Designing an antibody against a MoaD/ThiS family protein

The target is a MoaD/ThiS family protein from a Planctomycetaceae bacterium: MANVTFHLEAQLRHLAQADQTTLELPEGASLIEGLQQLASKQPELAKYLVDADNNVQRSLLIVLNNQPVVPSDAAKHALNDGAEVVLLPPISGG

The starting antibody Fv, numbered sequentially along each chain, is: VH: EVQLVESGGGLVQPGGSLRLSCVASGLTSDLGPMSWVRQAPGKGLEWVSAINGYEDSTYYSDSVKGRFTISRDSSMNTLYLQMDSLRVEDTAVYFCARSPFDDDSPLYAFIFNFGYWGQGTLVTVSS VL: QSVVTQPPSVSAAPGQKVTISCSGGSFNSRLIFVSWYQQLPGTAPKLLIYDNNKRPSGIPDRFSGSKSGTSATLDITGLQTGDEADYYCGTSDLSLITHVFGGGTKLTVL

Predicted starting complex, target first:
């Protein structure tokens, strides 16, 4: 099992009423699997994390262990024990 | 190959206005941000402004906010910087720069990386 | 008023390694991404490193970047006389949607 911390920014922090949450995930779980589990456990976040087909929302901004990750690559990234995932909804123009 | 060519620099008095242009060629997408970055003579780089392909959102450094306006044409081939209320400290070579990323993800619309650069155009603000 | 600090100059002999530092008060943030630029005299800058430690195509692996704690570094190994240039770190802030350059470091190859 791997402990993965999701840091919730902007509107996601408001909706969750928390800065972060930690999930326990199977060893070798992918980033998309982690996001699907987060959406299942916190339904108030779900529509910002995944779409109706359970794919990662194209508009979600993701930083995994200080590296930006585009949503279409979420299946390619493994979540190791101690992984840190920062989630932001899209920022409208300045 | 991406090429960026700036024009419109020149000599202007304090309080004056100038409009810079940057013509881009070789782009495969209009999603990557384009920016203006300036360098005063003998000084370092300063980011000035950016416009992205995600909702055409615009961003400005505090030093130019309210005085400069970034825009682009409908073809996305030409970037503009309208500079109003110019000050002596705006004197610099102004570079056009573009993200090297052409993803359809909004991620790199908000993380600025300057992968392509023009040659720069000199703006001198002096009385 | 973000301040991003670099040493004003560094020097080393050909074949040696140099490290150029870049630091700022907000570098602890997971939403700050560091890039590095080389500017040869009289030319436009060239991107060396993006996303803290990634190299664009065409940049040799003797250039490497890292970010840790309150600082970032650019390492240049196998130093060549053609590496003599000004080097800038740049910081992108995903929370503010801004970019701030360091003051630049002049590298002299002796």
């Amino acid at each position: 099992m791997a402990n993965v911390t999701f840091h919730l920014e902007a509107q996601l922090r408001h909706l969750a009423q928390a800065d972060q949450t930690t999930l326990e995930l199977p060893e070798g779980a992918s980033l998309i699997e982690g996001l699907q589990q987060l959406a299942s456990k916190q339904p108030e976040l779900a529509k910002y994390l995944v779409d109706a087909d359970n794919n990662v929302q194209r508009s979600l901004l993701i930083v995994l262990n200080n590296q930006p990750v585009v949503p279409s690559d979420a299946a390619k990234h493994a979540l190791n024990d101690g992984a840190e995932v920062v989630l932001l909804p899209p920022i409208s123009g300045g | 190959e991406v090429q960026l060519v700036e024009s419109g620099g020149g000599l202007v008095q304090p309080g004056g206005s100038l409009r810079l242009s940057c013509v881009a060629s070789g782009l495969t997408s209009d999603l990557g941000p384009m920016s203006w970055v300036r360098q005063a003579p003998g000084k370092g780089l300063e980011w000035v402004s950016a416009i992205n392909g995600y909702e055409d959102s615009t961003y400005y450094s505090d030093s130019v906010k309210g005085r400069f306006t970034i825009s682009r044409d409908s073809s996305m081939n030409t970037l503009y910087l309208q500079m109003d209320s110019l000050r002596v400290e705006d004197t610099a070579v102004y570079f056009c720069a573009r993200s090297p990323f052409d993803d359809d993800s909004p991620l790199y619309a908000f993380i600025f990386n300057f992968g392509y650069w023009g040659q720069g155009t000199l703006v001198t603000v002096s009385s | 008023q973000s301040v991003v600090t670099q040493p004003p100059s560094v020097s080393a002999a050909p074949g040696q390694k140099v490290t150029i530092s870049c630091s700022g008060g907000s570098f602890n943030s997971r939403l700050i991404f560091v890039s590095w630029y080389q500017q040869l005299p009289g030319t436009a800058p060239k991107l060396l490193i993006y996303d803290n430690n990634k190299r664009p195509s065409g940049i040799p692996d003797r250039f490497s970047g890292s970010k840790s704690g309150t600082s970032a570094t650019l390492d240049i190994t196998g130093l060549q006389t053609g590496d003599e240039a000004d080097y800038y770190c740049g910081t992108s802030d995903l929370s503010l949607i801004t970019h701030v350059f360091g003051g630049g470091t002049k590298l002299t190859v002796l």

All structures and binding effects described here are predicted by computation, and none has been measured.

What happens with light-chain F33L + N53S?

Result: The variant ranks about level with the start, which remains the parent sequence. In CDR-L1, Phe33 packs against target Val63 and Pro68, whereas the smaller leucine reaches only Pro68. In CDR-L2, Ser53 forms a hydrogen bond to target Gln67, but light-chain Lys54 loses its own bond to that residue. Gains and losses may roughly cancel.

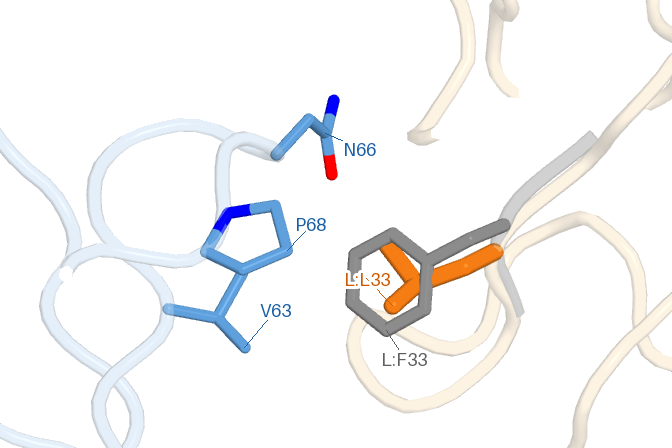
Light-chain F33L near target Val63, Asn66 and Pro68, with the old side chain gray, the new one orange and the target's residues blue. In every panel, a dashed line is a polar contact in that particular model; only those that persist from model to model count as bonds in the text.

How does heavy-chain Y54F + Y59H fare together with light-chain F33L + L94K?

Result: It ranks far lower, and the model cannot place it reliably. In the parent, the CDR-H2 residues Tyr54 and Tyr59 rest on target Pro90 and Gly93. Light-chain Leu94 skims target Leu61, Val63, Leu88 and Ile91, a nonpolar surface that may suit a charged lysine poorly.

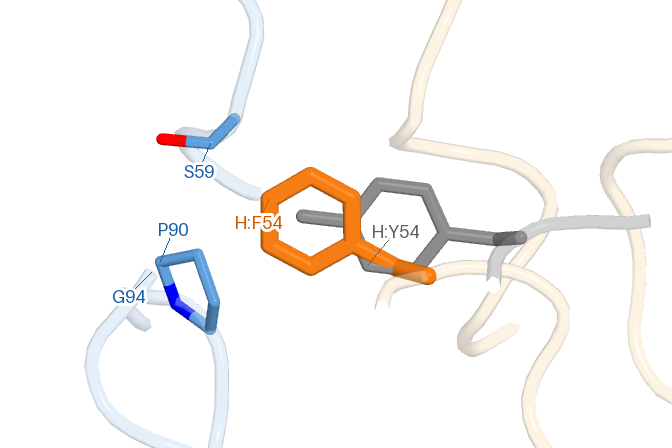
Heavy-chain Y54F with target Ser59, Pro90 and Gly94.

What does heavy-chain P106W + L107M do in CDR-H3?

Result: Computed binding goes up, and this variant becomes the parent sequence. Trp106 keeps the proline's contact with target Ser59 but gives up Leu61. Where Leu107 lay on target Pro68, Val69 and Val70, Met107 lies on Leu61, Ile62 and Pro68. The flexible, unbranched methionine plausibly fits this hydrophobic strand better, although the two replacements share the credit.

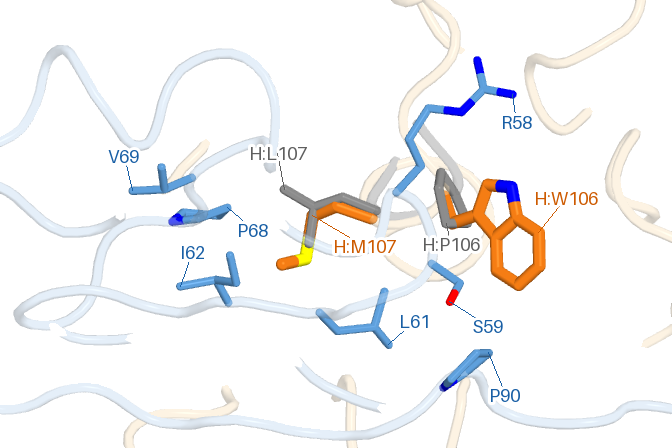
Heavy-chain P106W + L107M with target Ser59, Leu61, Ile62, Pro68 and Val69.

What follows from heavy-chain Y108L with light-chain L94T?

Result: The variant falls far behind in the prediction. Tyr108 grazes target Pro68 and Val70, while its leucine replacement grazes Leu61, which Thr94 also packs against. Meanwhile, heavy-chain Phe110 comes off target Leu61 and heavy-chain Ile111 comes off Pro68. Residues with faint contacts of their own may therefore help position their neighbors.

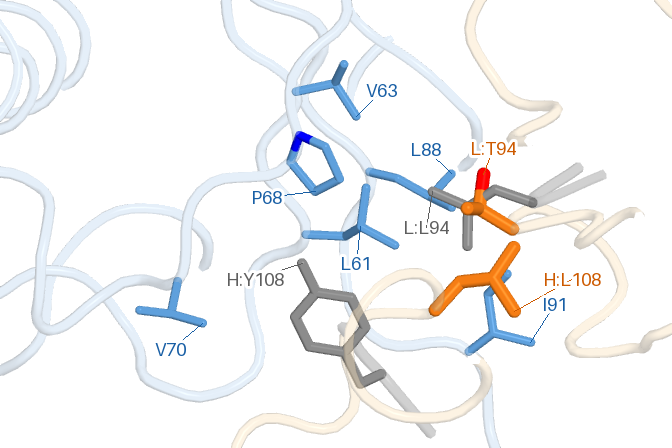
Light-chain L94T and heavy-chain Y108L with target Leu61, Val63, Pro68 and Val70.

How does the model judge heavy-chain E55G + W106P + N113S with light-chain F33L?

Result: Binding becomes much less likely, and no dependable complex emerges. The variant removes the tryptophan on target Ser59 and shrinks the side chain on Val63 and Pro68, while heavy-chain Glu55 and Asn113 have little or no target contact to lose. Pro106 and Leu33 both appear in earlier well-placed designs, so the contacts leave this drop unexplained.

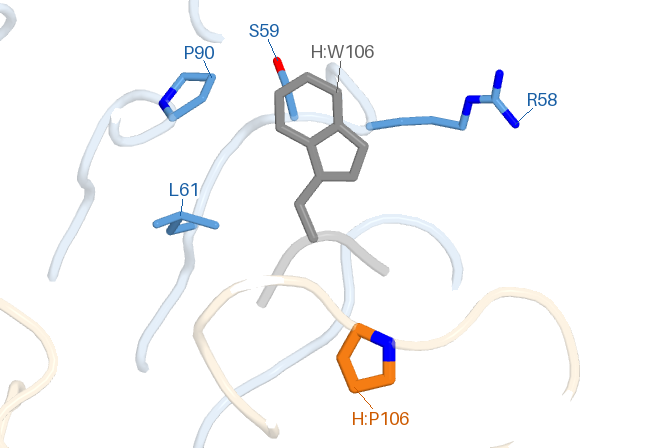
Heavy-chain W106P, overlaid on the parent's pose, with target Arg58, Ser59, Leu61 and Pro90.

What about heavy-chain D104R with light-chain R30T + F33M + N52Q?

Result: Computed binding drops steeply, leaving the binder's position uncertain. The parent's Arg30 forms a salt bridge with target Glu84 and lies against His7 and Val86, and threonine lacks both its charge and its reach. Asn52 bonds to the backbone of target Asn66, an interaction sensitive to side-chain length. Arg104 also puts a positive charge near target Arg58. Any of these could contribute.

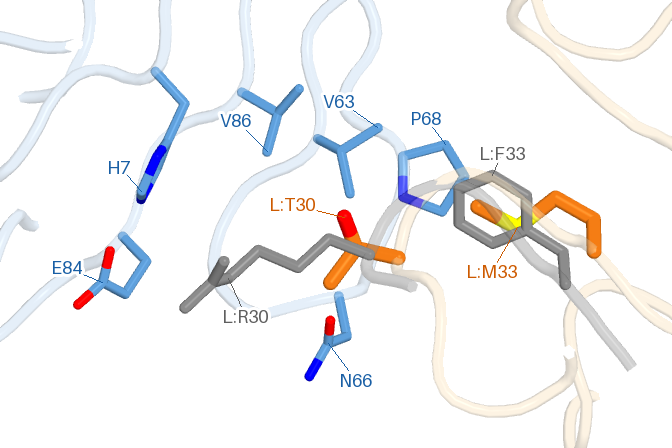
Light-chain R30T + F33M with target His7, Val63, Pro68, Glu84 and Val86.

Where does heavy-chain S57G + M107T + Y108W + I111P lead?

Result: The variant ranks much lower. The binder shifts, and none of the new residues holds a steady contact. Met107's packing on target Leu61, Ile62 and Pro68 disappears, as does Ile111's on Pro68. Threonine is short and polar, and proline restricts the backbone, so CDR-H3 probably no longer matches this surface.

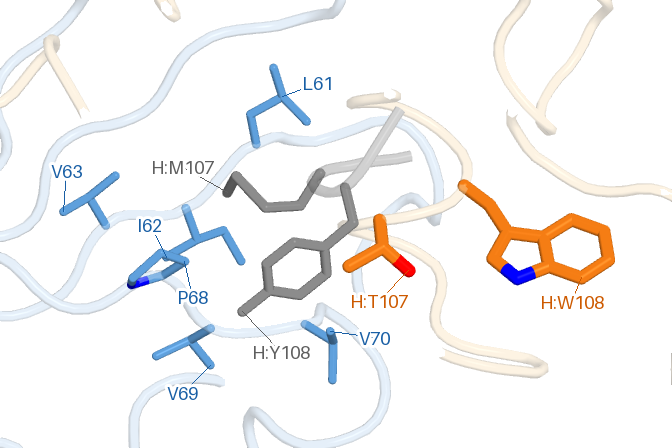
Heavy-chain M107T + Y108W with target Leu61, Ile62, Pro68 and Val70.

What is the effect of heavy-chain S99D + D103E + W106A + M107L?

Result: It comes out behind in the prediction. Ala106 only brushes the region around target Ser59, and Leu107 returns to Pro68, Val69 and Val70, leaving Leu61 and Ile62. Neither Asp99 nor Glu103 engages the target steadily. The outcome supports the value of the Trp106 and Met107 pair without separating their roles.

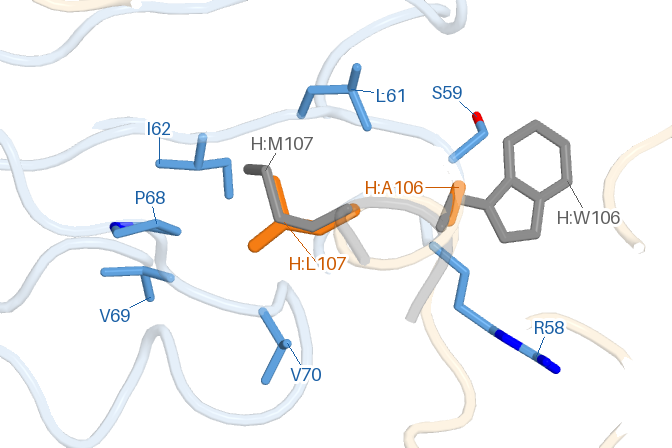
Heavy-chain W106A + M107L with target Ser59, Leu61, Ile62, Pro68 and Val70.

How does heavy-chain E55L + S57N + Y108V perform with light-chain F33I?

Result: By the model, it is far less likely to bind, and its placement is unreliable. The original heavy-chain residues make only glancing contacts, with target Ser92, Gly93, Pro68 and Val70. Valine and isoleucine branch close to the backbone and may substitute poorly for the flat rings near target Pro68, but the cause is unresolved.

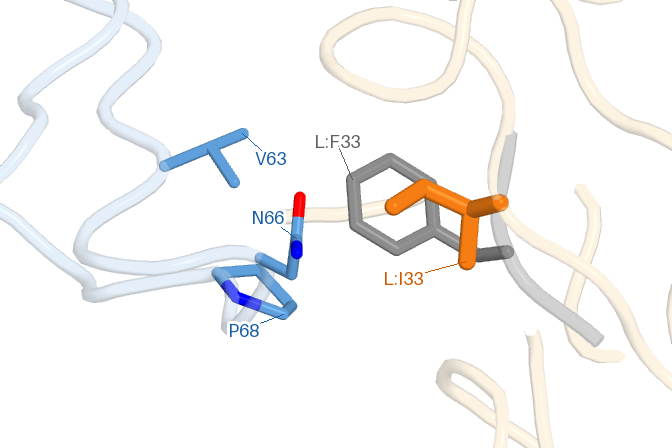
Light-chain F33I with target Val63, Asn66 and Pro68.

What comes of heavy-chain D103E + G115A with light-chain I97G + H99Y?

Result: The variant ranks higher and takes over as the parent sequence. Asp103 only skims target Val70, whereas Glu103 makes a backbone hydrogen bond with Arg58. Heavy-chain Tyr108 settles onto target Val70 and light-chain Leu94 onto Leu61, although Gly97 gives up the isoleucine's contact with Ile91. Ala115 and Tyr99 have no lasting target contact. The loops may be adjusting together, since Glu103 made no such bond in its earlier combination.

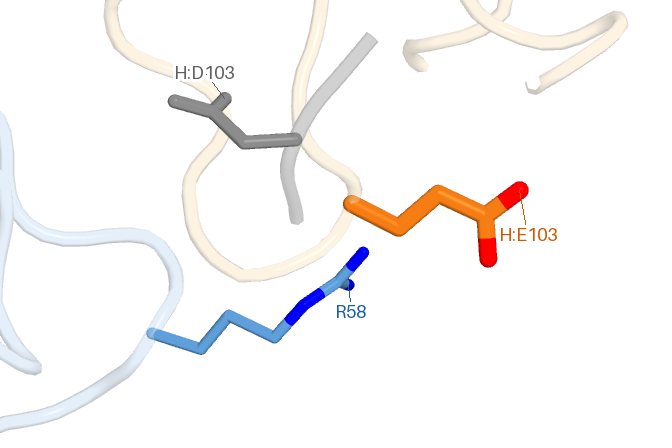
Heavy-chain D103E beside target Arg58, with the earlier binder overlaid on the variant's pose.

What happens with heavy-chain F101Y + M107L + N113I and light-chain L96R?

Result: Computed binding goes down sharply. Leu107 keeps target Leu61 and Pro68 but loses Ile62, Arg96 merely grazes Ile91, and Tyr101 and Ile113 make no steady contact. The binder moves, and heavy-chain Tyr54, Glu55 and Tyr59 lose interactions with target Pro90, Ser92 and Gly93. A salt bridge gained between heavy-chain Asp104 and target Arg58 apparently cannot compensate.

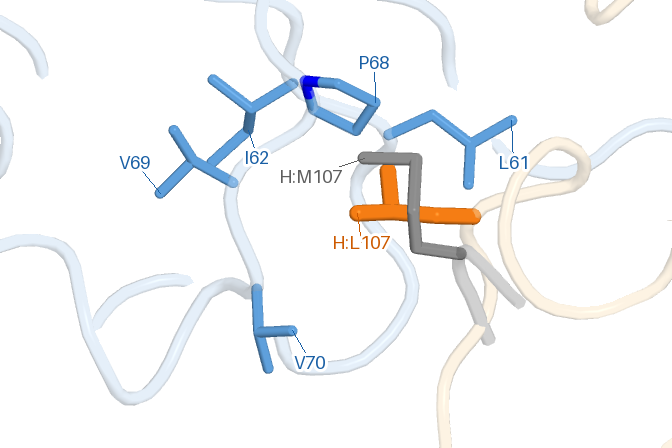
Heavy-chain M107L with target Leu61, Ile62, Pro68, Val69 and Val70.

How does heavy-chain Y59K with light-chain S95N compare?

Result: It trails the parent by a wide margin in the prediction. Tyr59 packs on target Gly93 and hydrogen-bonds to the backbone of Ile91 and Gly93, while Lys59 finds no stable contact. Asn95 brushes target Leu88 and Ile91 just as the serine does. Losing the tyrosine, whose ring and hydroxyl suit an exposed backbone, is thus the likelier cause.

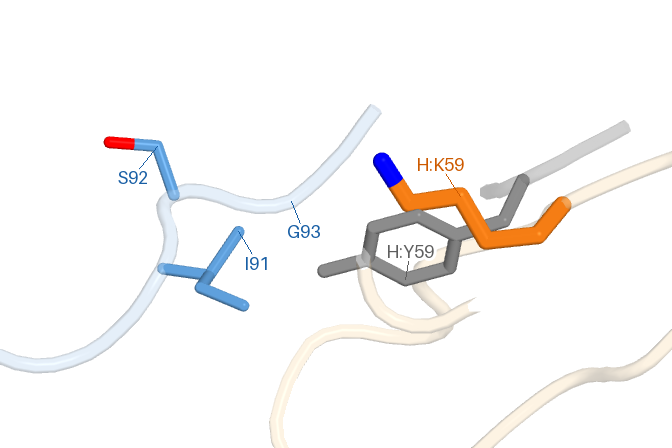
Heavy-chain Y59K with target Ile91, Ser92 and Gly93.

What does heavy-chain Y59F + E103Y do alongside light-chain L31F + S95D?

Result: The ranking falls a long way, and the model settles on no trustworthy arrangement. Phe59 lacks the hydroxyl for bonding to the target's tail. Phe31 adds bulk where leucine fits against target Glu9 and Val86, Asp95 brings charge near Leu88 and Ile91, and Tyr103 alters the residue bonded to Arg58. These possible costs cannot be told apart.

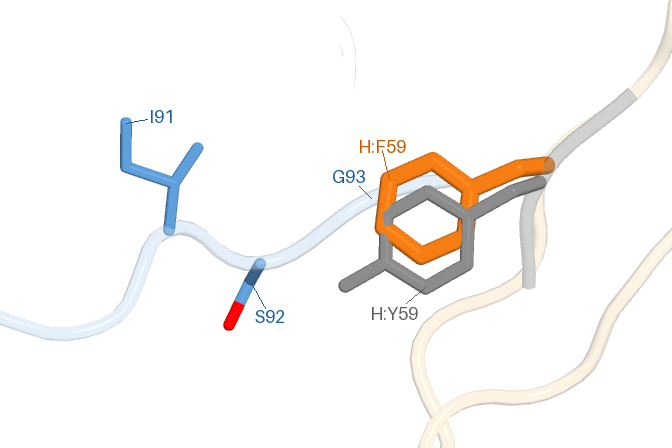
Heavy-chain Y59F, overlaid on the parent's pose, with target Ile91, Ser92 and Gly93.

What is the outcome of heavy-chain G32I + F101Y with light-chain F33L + N53S?

Result: The variant comes out ahead in the prediction and becomes the parent sequence. As before, Leu33 keeps target Pro68 while releasing Val63, and Ser53 bonds to Gln67. That pair made no difference on the starting design, so the gain may depend on the changed background or on Ile32 and Tyr101, which have no steady target contact. Heavy-chain Glu55, Thr58 and Tyr59 even lose hydrogen bonds to target Ser92, Gly94 and Gly93, so the contacts do not fully explain the improvement.

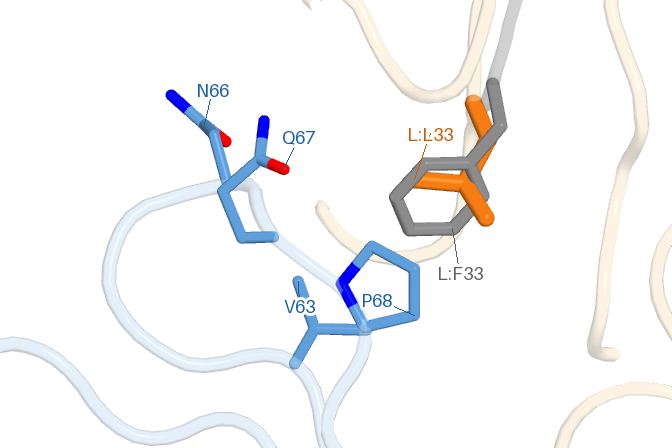
Light-chain F33L with target Val63, Asn66, Gln67 and Pro68.

How does heavy-chain W106L + M107S + Y108F fare with light-chain L33M?

Result: Predicted binding is much weaker. Leu106 still meets target Ser59, Phe108 covers Pro68 and Val70, and Met33 moves from Pro68 to Val63. Ser107 bonds to the backbone of target Val69 but abandons the methionine's packing on Leu61, Ile62 and Pro68. A hydrogen bond seems a poor exchange for that nonpolar coverage.

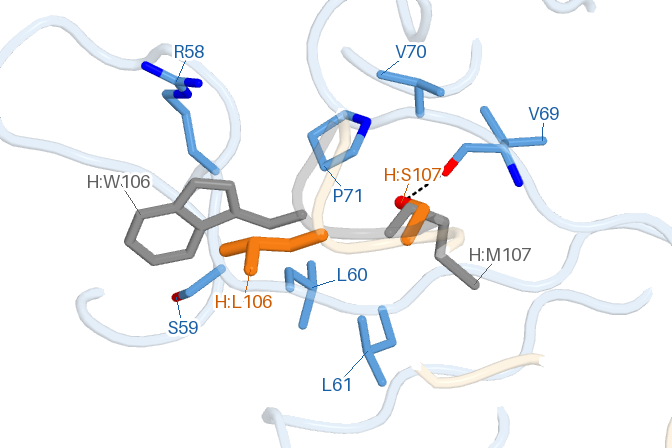
Heavy-chain W106L + M107S with target Ser59, Leu61, Val69 and Val70.

What about heavy-chain M107W + Y108M + I111V with light-chain L31K?

Result: The variant ranks far below the parent, with no convincing bound structure. Rigid tryptophan may not fit where methionine does, and the residues packing on target Val70 and Pro68 both get smaller. Lys31 also places a charge against target Val86 and Leu88, albeit near the acidic Glu9.

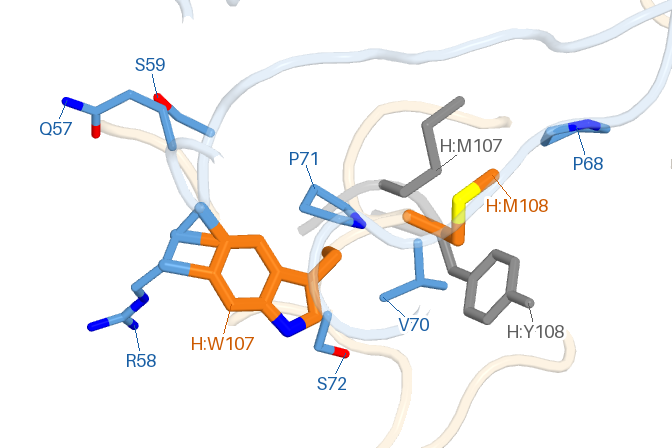
Heavy-chain M107W + Y108M with target Arg58, Ser59, Pro68 and Val70.

The best design carries heavy-chain G32I + F101Y + D103E + P106W + L107M + G115A and light-chain F33L + N53S + I97G + H99Y. It ranks far higher than the start, and its interface is predicted with confidence.

Its sequence is: VH: EVQLVESGGGLVQPGGSLRLSCVASGLTSDLIPMSWVRQAPGKGLEWVSAINGYEDSTYYSDSVKGRFTISRDSSMNTLYLQMDSLRVEDTAVYFCARSPYDEDSWMYAFIFNFAYWGQGTLVTVSS VL: QSVVTQPPSVSAAPGQKVTISCSGGSFNSRLILVSWYQQLPGTAPKLLIYDNSKRPSGIPDRFSGSKSGTSATLDITGLQTGDEADYYCGTSDLSLGTYVFGGGTKLTVL

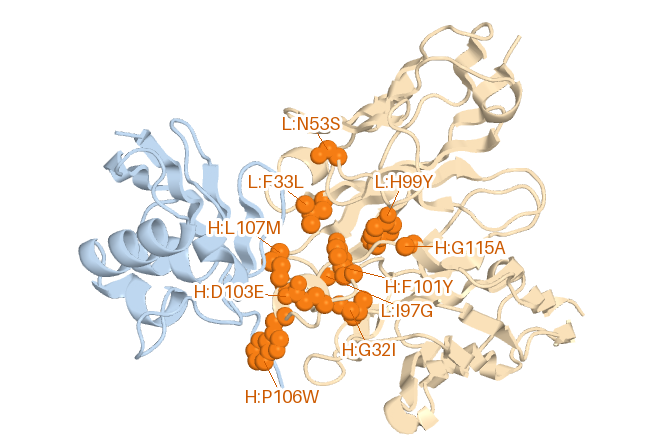
The whole final complex, with the target pale blue, the binder pale orange and side chains that differ from the start as orange spheres.

The predictions favor a binder that covers target Leu61, Ile62, Pro68, Val70 and Ile91 with nonpolar CDR-H3 side chains. That means flexible heavy-chain Met107, aromatic Tyr108 and Phe110, and aliphatic Ile111, with bulky Trp106 on target Ser59. On the light chain, they favor Leu31 on target Val86 and Leu88, and leucine or phenylalanine at position 33 on Pro68. Polar partners line the edge: light-chain Arg30 pairs with target Glu84, Asp51 and Ser53 bond to Gln67, and Asn52 bonds to the backbone of Asn66.

The predictions disfavor variants with short polar residues or tryptophan at heavy-chain position 107, or with lysine at light-chain 31 or 94. Every variant replacing heavy-chain Tyr108 or Tyr59 ranks far lower, even though Tyr59 is not among the final design's main contacts. Heavy-chain Glu103 ends up near the like-charged target Asp73, so more negative charge there calls for caution. Because the replacements all come in groups, these preferences are inferences from combinations.